# A nanobody against an XRE-family helix-turn-helix domain

The nanobody covered a patch of short helices and connecting loops, where an exposed tryptophan lay among charged and polar side chains. This surface belonged to a transcriptional regulator with an XRE-family HTH domain from Hyphomicrobiales, and the sequence used may be just one domain of that protein. Nothing was tested at the bench: all structures and changes in binding described here were computed.

Target sequence: MKSLKDWREGKGWNTQRLAEELGLDERSGAGTVWRWETGRSRPDADVVAKIAEITGGAVTAHDMHLTRLAFLQVKSPSAGVAA

Starting nanobody (VHH): QVQLQESGGGLVQAGGSLRLSCTASGRTSSDYGMGWFRQAPGKDREFVAAILLSDGDTDNAGSVKGRFTISRDNAKNTVYLQMNSLKPEDTAVYYCAAARDFYSTFPNEYRYWGQGTQVTVSS

Backbone model:
């Protein structure tokens, strides 16, 4: 599994649980994780490193980069076949 | 404070179709994620499908992918679940739920819930 969402759901964790493991704010952390998982925002490098650590390397910096790129390609439909 | 009301449930033969509706009232807005969950007798509430009202982004449970489609009509404050190719294992009470700013496959991340509508699929 390469996506953060798939990894988290495979662990049986809701969005808030991953937010807690990443040290995010209790009120907004679940939404922040969701935005990262869907590619709506890009996590900073230190968060990407924590994700790789928490997931034991299953979700890498490259995986998070691909998630962000996929969102941007859908947002820009002139790219044609953006997935 | 948002109130949710489901409708459209009923009895249908296997292979048939139903469309469920969930109408929101109260302090509605486009920043909600809306989800459908279902609960069969003796089982926990299970994710079916979700949509973000602001941009129409959706997710479906693997067990209903290709058969069920969630959609929205923001002008009517309504979310739909089109259920095609129904099977007896789809029999359950279907619940509509809402959360602010995102959607989730986990029921405990939704603040507002409807009362549920029964769907029964006979073989």
């Amino acid at each position: 599994m390469k996506s953060l969402k798939d990894w988290r759901e495979g662990k049986g964790w809701n969005t808030q649980r991953l937010a807690e493991e990443l040290g995010l704010d209790e009120r907004s952390g679940a939404g922040t994780v969701w935005r990262w998982e869907t590619g709506r925002s890009r996590p900073d490098a230190d968060v990407v490193a924590k994700i790789a650590e928490i997931t034991g390397g299953a979700v890498t910096a490259h995986d998070m980069h691909l998630t962000r790129l996929a969102f941007l390609q859908v947002k820009s439909p002139s790219a044609g076949v953006a997935a | 404070q948002v109130q949710l009301q489901e409708s459209g449930g009923g009895l249908v033969q296997a292979g048939g179709s139903l469309r469920l509706s969930c109408t929101a009232s109260g302090r509605t807005s486009s920043d909600y994620g809306m989800g459908w969950f279902r609960q069969a007798p003796g089982k926990d509430r299970e994710f079916v499908a979700a949509i973000l009202l602001s941009d129409g982004d959706t997710d479906n449970a693997g067990s209903v992918k290709g058969r069920f489609t969630i959609s929205r009509d923001n002008a009517k404050n309504t979310v739909y679940l089109q259920m095609n190719s129904l099977k007896p294992e789809d029999t359950a009470v279907y619940y509509c739920a809402a959360a602010r700013d995102f959607y989730s496959t986990f029921p405990n991340e939704y603040r507002y819930w409807g009362q549920g509508t029964q769907v029964t699929v006979s073989s």

Numbering runs sequentially along each chain and does not follow an antibody scheme. At the start, the binder's CDR2 formed salt bridges from D55 to target R40 and from D59 to target K5, while L52 rested on target W34. In CDR3, F102 and Y103 also lay against W34, T105 hydrogen-bonded to target E9, and F106, N108 and E109 met the target's stretch from G12 to Q16.

Each trial made one or more swaps in the incumbent, the best design up to that point, and was compared with it.

## 1. F106S

Swapping F106 in CDR3 for serine left predicted binding about the same. The phenylalanine had covered the target's G12, W13 and N14, whereas serine only grazed E9, and the nanobody shifted. Binder D101 and E109 gained salt bridges to target R35 and R8, and Y103 a hydrogen bond to R40. The salt bridges from D55 and D59 and the hydrogen bond from T105 were lost. Gains and losses apparently balanced, and the starting design remained the incumbent.

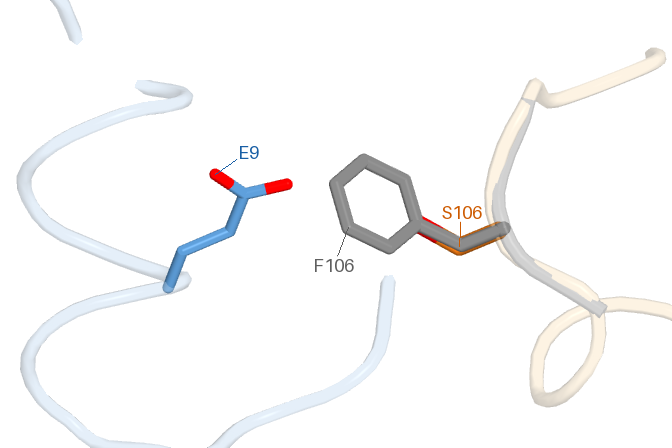
F106S beside target E9, with the old binder laid onto the new pose, the old side chain in gray, the new one in orange and the target in blue. Each close-up shows one of several predicted models, with close polar atoms joined by dashes; only those that persist from model to model count as bonds in the text.

## 2. D55E and D59Y

Together, D55E and D59Y in CDR2 came out far behind in the prediction. The aspartates had paired with target R40 and K5, and without them the nanobody could not be placed reliably. Glutamate kept the charge but lengthened the side chain, while tyrosine removed the charge facing K5. Either could have been responsible, and neither was kept.

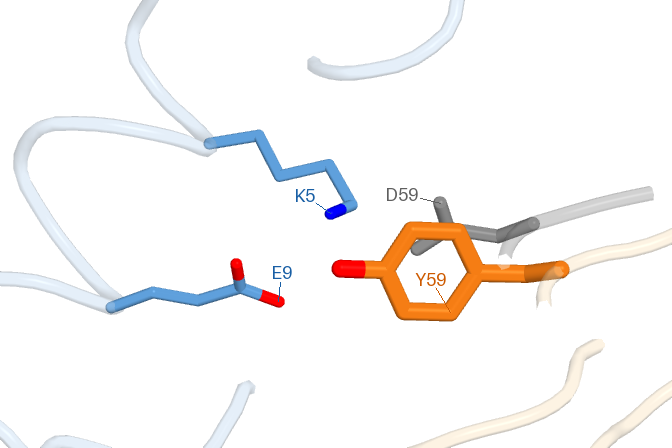
D59Y with target K5 and E9.

## 3. D57Y

D57Y, also in CDR2, was predicted to weaken binding greatly. The aspartate had only brushed the target's W34 and R40, yet the tyrosine variant had no dependable binding orientation. A large ring may have been hard to accommodate at this edge of the interface. The swap was dropped.

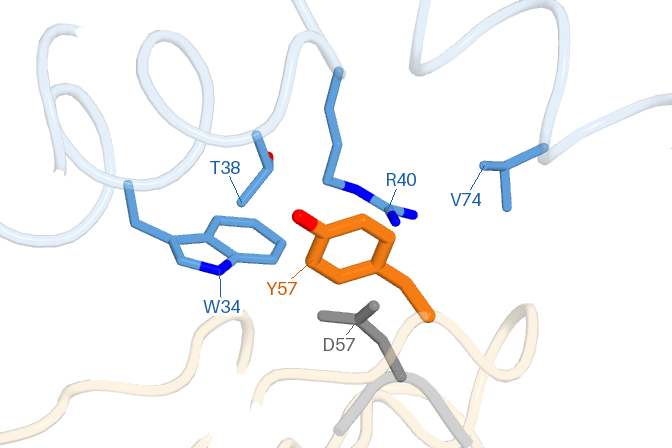
D57Y with target W34, T38, R40 and V74.

## 4. N108T

The CDR3 swap N108T gave a poorer predicted binder. Asparagine had hydrogen-bonded to target N14, and with threonine the arrangement of the complex became uncertain. Threonine can form hydrogen bonds too, but its short, branched side chain may not have reached this partner. The incumbent stood.

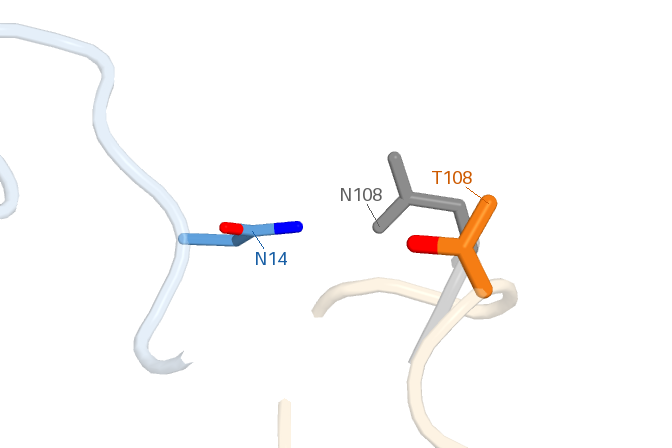
N108T with target N14.

## 5. F106M and E109N

Combining F106M and E109N in CDR3 was computed to be unfavorable. F106 had lain on the target's G12–N14 loop. E109 had packed against N14 and T15, hydrogen-bonding to T15 and to the backbone of T15 and Q16. No trustworthy complex emerged for the variant. Losing the flat ring, the glutamate's reach and charge, or both could explain this, and the pair was discarded.

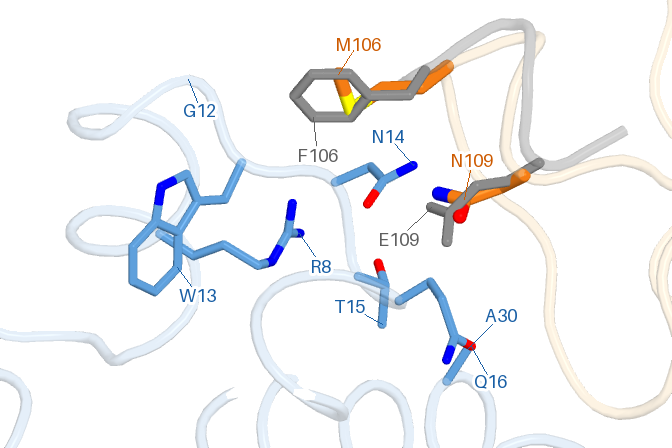
E109N and F106M with target R8, G12 through Q16, and A30.

## 6. F102L and F106Y

With F102L and F106Y, the design came out behind in the prediction, and its position on the target was unclear. F102 had fitted against the target's A30, G31 and W34, and F106 against the G12–N14 loop. Leucine offered less flat surface and tyrosine added a hydroxyl, but the effects of these conservative swaps could not be separated. Both phenylalanines stayed.

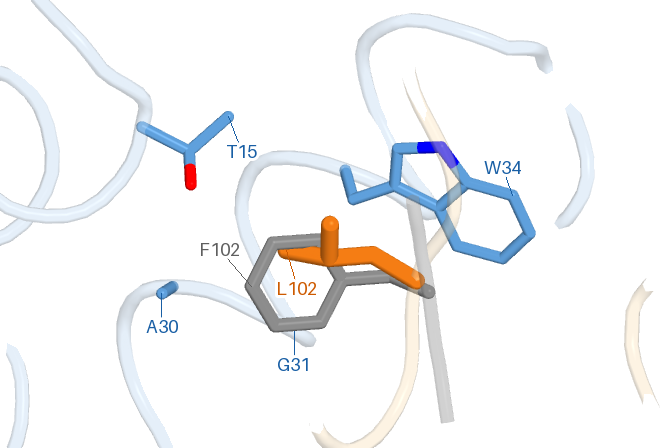
F102L with target T15, A30, G31 and W34.

## 7. N108E

N108E was predicted to strengthen binding. Like the asparagine before it, the glutamate hydrogen-bonded to target N14. Its longer reach and charged acceptor group may have made a better version of the same bond, which would fit the setback with the shorter threonine. This design became the incumbent.

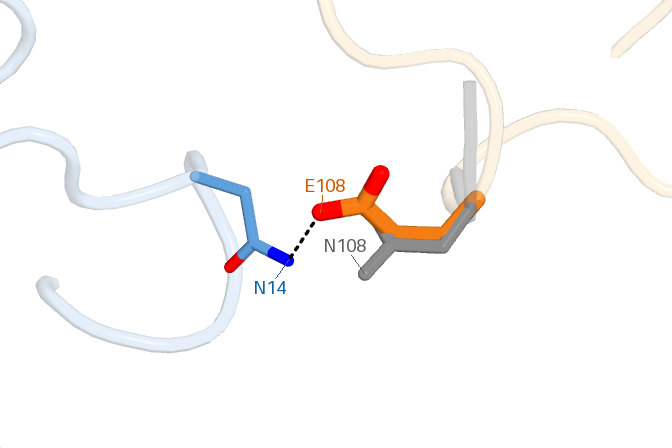
N108E with target N14.

## 8. T28I and A99V

T28I in CDR1 and A99V in CDR3 together came out ahead in the prediction. Neither position touched the target consistently before or after, so the contacts did not explain the gain. The more hydrophobic side chains might have steadied the binder's own loops, though neither swap was tried alone. Both were carried forward alongside E108.

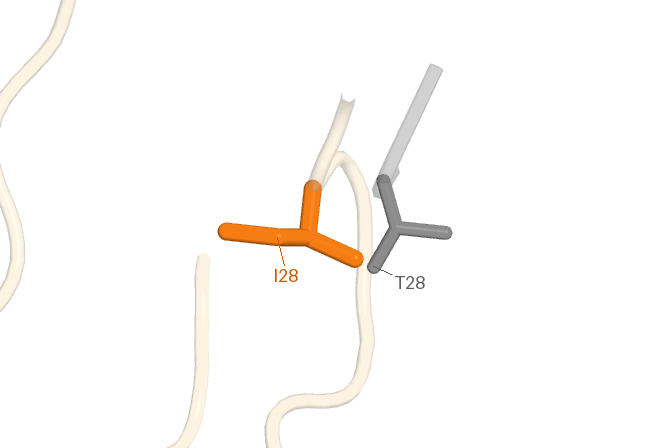
T28I, with no target residue close enough to be drawn.

## 9. Y103E

Replacing Y103 in CDR3 with glutamate was predicted to destabilize the complex. Both side chains packed against target W34, so the contact survived while its chemistry changed. A charged carboxylate was probably a less suitable neighbor for the largely nonpolar indole than the tyrosine ring had been. Y103 was retained.

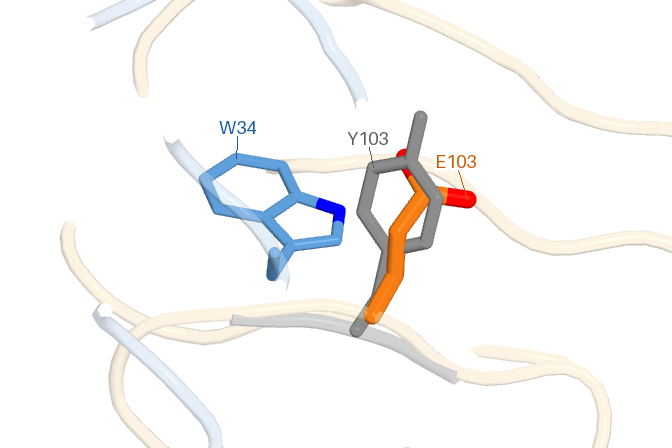
Y103E with target W34.

## 10. S104Q

S104Q in CDR3 made a much poorer predicted binder. Serine had only skimmed target T15, whereas glutamine hydrogen-bonded to R8, T15 and E37 and pressed against W34. Elsewhere, binder E108 gained packing on N14, but E109 lost its hydrogen bond to the backbone of Q16. Fitting in the larger side chain may have disturbed the loop at a cost that the added contacts did not repay. The serine stayed.

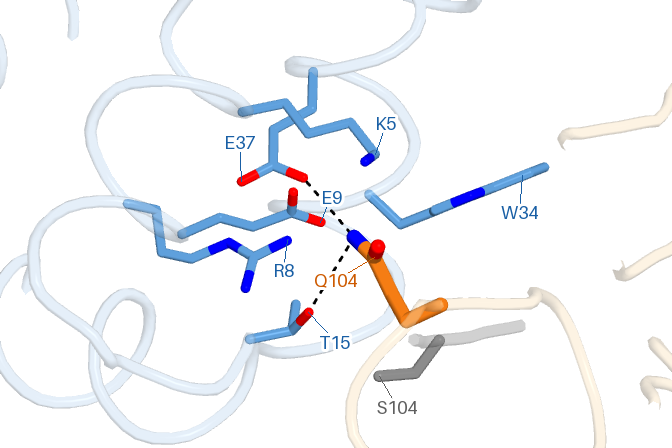
S104Q with target K5, R8, E9, T15, W34 and E37.

## 11. E109Y

E109Y was computed to be strongly unfavorable, and the variant could not be positioned with any certainty. The glutamate had bonded to the backbone of target T15 and Q16 at the start of a helix, where free NH groups typically welcome a carboxylate. A bulky, neutral tyrosine probably could not fill that role. The earlier pair containing E109N was consistent with this reading. The incumbent was unchanged.

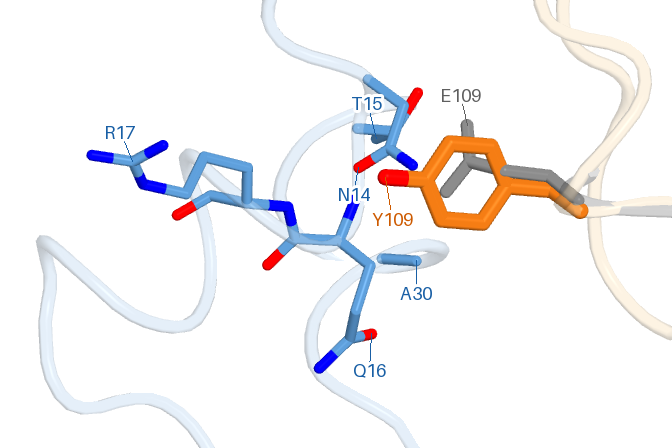
E109Y laid onto the earlier design's pose, with target N14, T15, Q16, R17 and A30.

## 12. D57G

The CDR2 swap D57G came out far ahead in the prediction. In the incumbent, D57 had come to pack against target R40 and form a salt bridge with it, while glycine made only glancing contact. The contacts alone therefore did not explain the gain. Glycine may have relieved crowding or let the loop adopt an easier backbone shape, in keeping with the result for bulky tyrosine here. The G57 design took over as the incumbent.

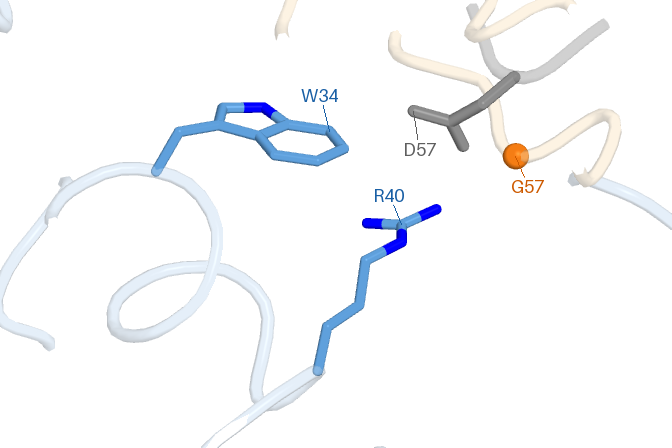
D57G with target W34 and R40.

## 13. F102D

F102D was predicted to destabilize the complex severely, leaving no well-defined placement. The phenylalanine had lain against the target's A30, G31 and W34, where the small alanine and glycine left room for a ring beside the tryptophan. Aspartate likely lost that packing and brought a charge to a nonpolar spot. It was not adopted.

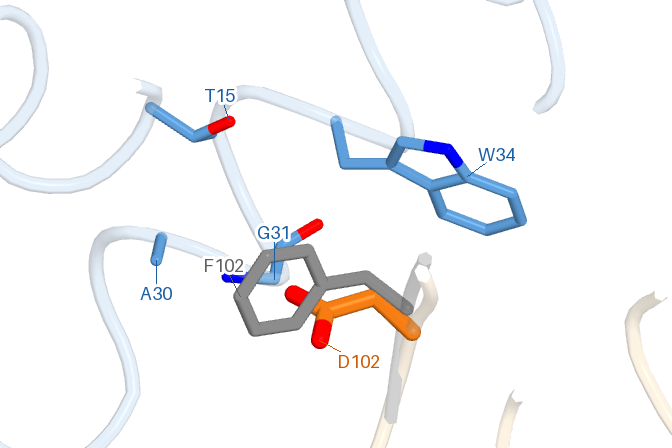
F102D laid onto the earlier design's pose, with target T15, A30, G31 and W34.

## 14. F106N

Asparagine in place of F106 produced a far poorer predicted binder, with no reliable fit to the target. The small amide probably could not reproduce the ring's broad contact with the target's G12, W13 and N14. Serine had been tolerated in the starting design, but there the nanobody had shifted and found other contacts. F106 remained.

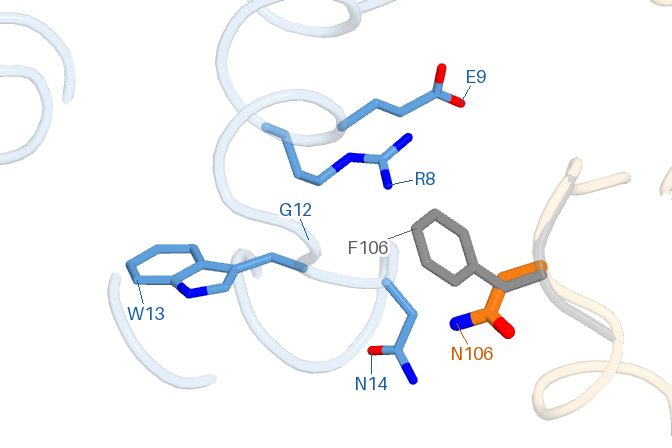
F106N laid onto the earlier design's pose, with target R8, E9, G12, W13 and N14.

## 15. Y103I

Y103I made no clear difference to predicted binding. Isoleucine packed on target W34 as tyrosine had, and the backbone hydrogen bond to W34 was preserved. Taken with the glutamate result, this suggested that the position needed nonpolar surface but not necessarily an aromatic ring. The incumbent kept its tyrosine.

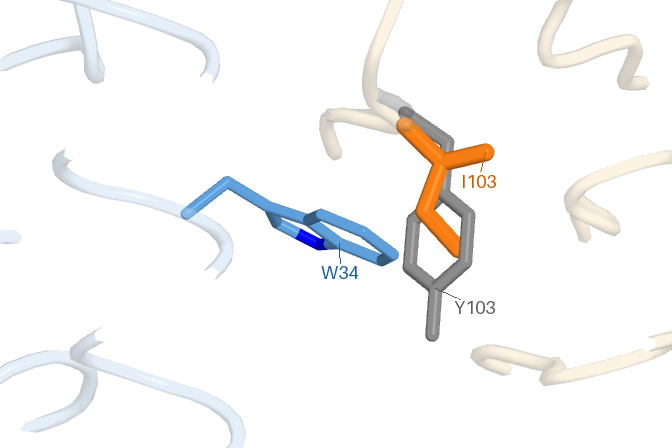
Y103I with target W34.

## 16. G56S and D101S

Making G56S in CDR2 together with D101S in CDR3 was predicted to weaken binding sharply. Position 56 had no lasting target contact in either form. D101 had lightly touched the target's G31, W34 and R35, and serine still grazed W34 and R35. These small differences did not account for the outcome. Lost glycine flexibility or lost negative charge near R35 might have contributed, and both swaps were set aside.

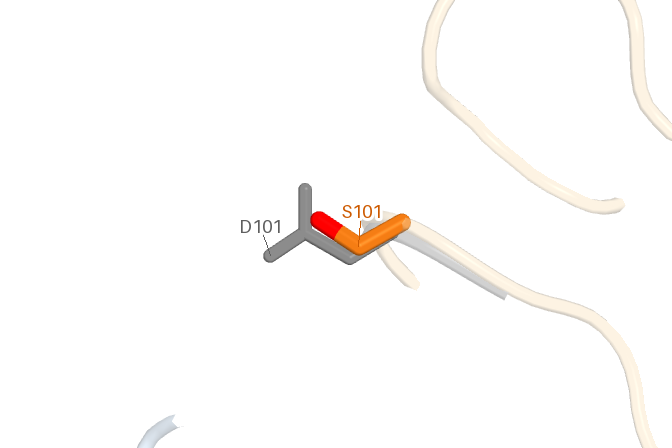
D101S, with no target residue close enough to be drawn.

## 17. E108G

With E108G, the design fell far behind in the prediction. Glutamate had hydrogen-bonded to target N14, and glycine had no persistent contact with the target. Removing that bond, perhaps along with loosening CDR3, was the likely cause. E108 was kept.

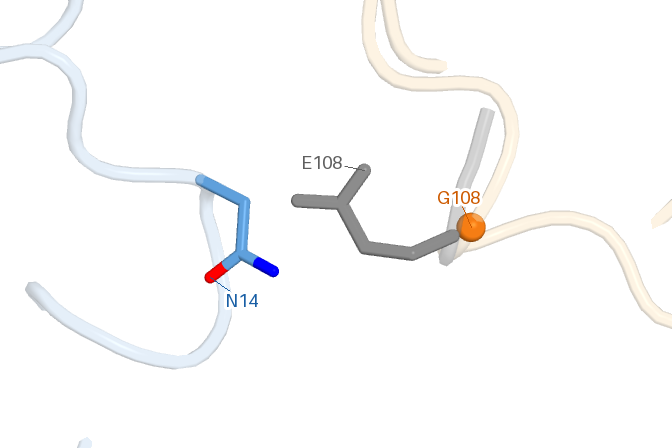
E108G with target N14.

## 18. F106H

F106H was computed to be unfavorable. Histidine still packed on target N14 and added a hydrogen bond to E9, but it gave up the phenylalanine's contact with G12 and W13. The new polar bond apparently did not make up for the reduced coverage of the loop, and the incumbent stood.

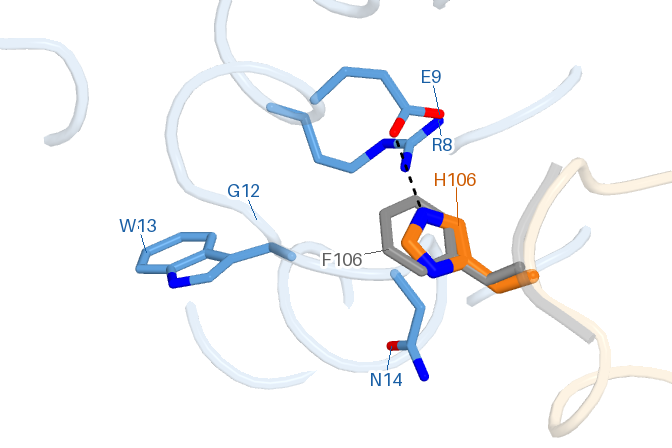
F106H with target R8, E9, G12, W13 and N14.

## The resulting design

The best design overall came from trial 12 and carried T28I, D57G, A99V and N108E. It was a far better predicted binder than the starting nanobody, with a confidently modelled interface that retained nearly all the original contacts.

Final sequence: QVQLQESGGGLVQAGGSLRLSCTASGRISSDYGMGWFRQAPGKDREFVAAILLSDGGTDNAGSVKGRFTISRDNAKNTVYLQMNSLKPEDTAVYYCAAVRDFYSTFPEEYRYWGQGTQVTVSS

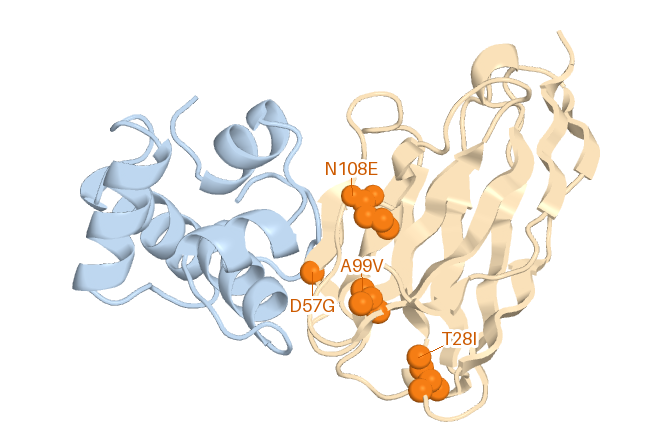
The whole final complex, with the target in pale blue, the binder in pale orange and the side chains that differ from the start as orange spheres.

## What this target wanted from a binder

The predictions favored nonpolar packing around the target's W34, supplied by binder L52, F102 and a hydrophobic residue at 103, where tyrosine and isoleucine served about equally. They favored phenylalanine at 106 over the target's G12–N14 loop. Only serine matched it, and did so in a shifted pose.

Around this packing, the predictions favored glutamate at 108 to bond with target N14, and glutamate at 109 to meet the backbone of T15 and Q16. Binder D55, D59 and T105 paired with target R40, K5 and E9, although none was swapped on its own. Small residues were preferred at 57 and 104, namely glycine and serine. I28 and V99 helped as a pair without steady target contact.

The swaps to avoid, by these predictions, were acids at 102 or 103, larger side chains at 57 or 104, threonine or glycine at 108, tyrosine at 109, asparagine or histidine at 106, and the G56S and D101S combination. Added contacts were an unreliable guide: S104Q gained hydrogen bonds and was predicted to bind far more weakly, while D57G gave up a salt bridge and was predicted to bind far more strongly.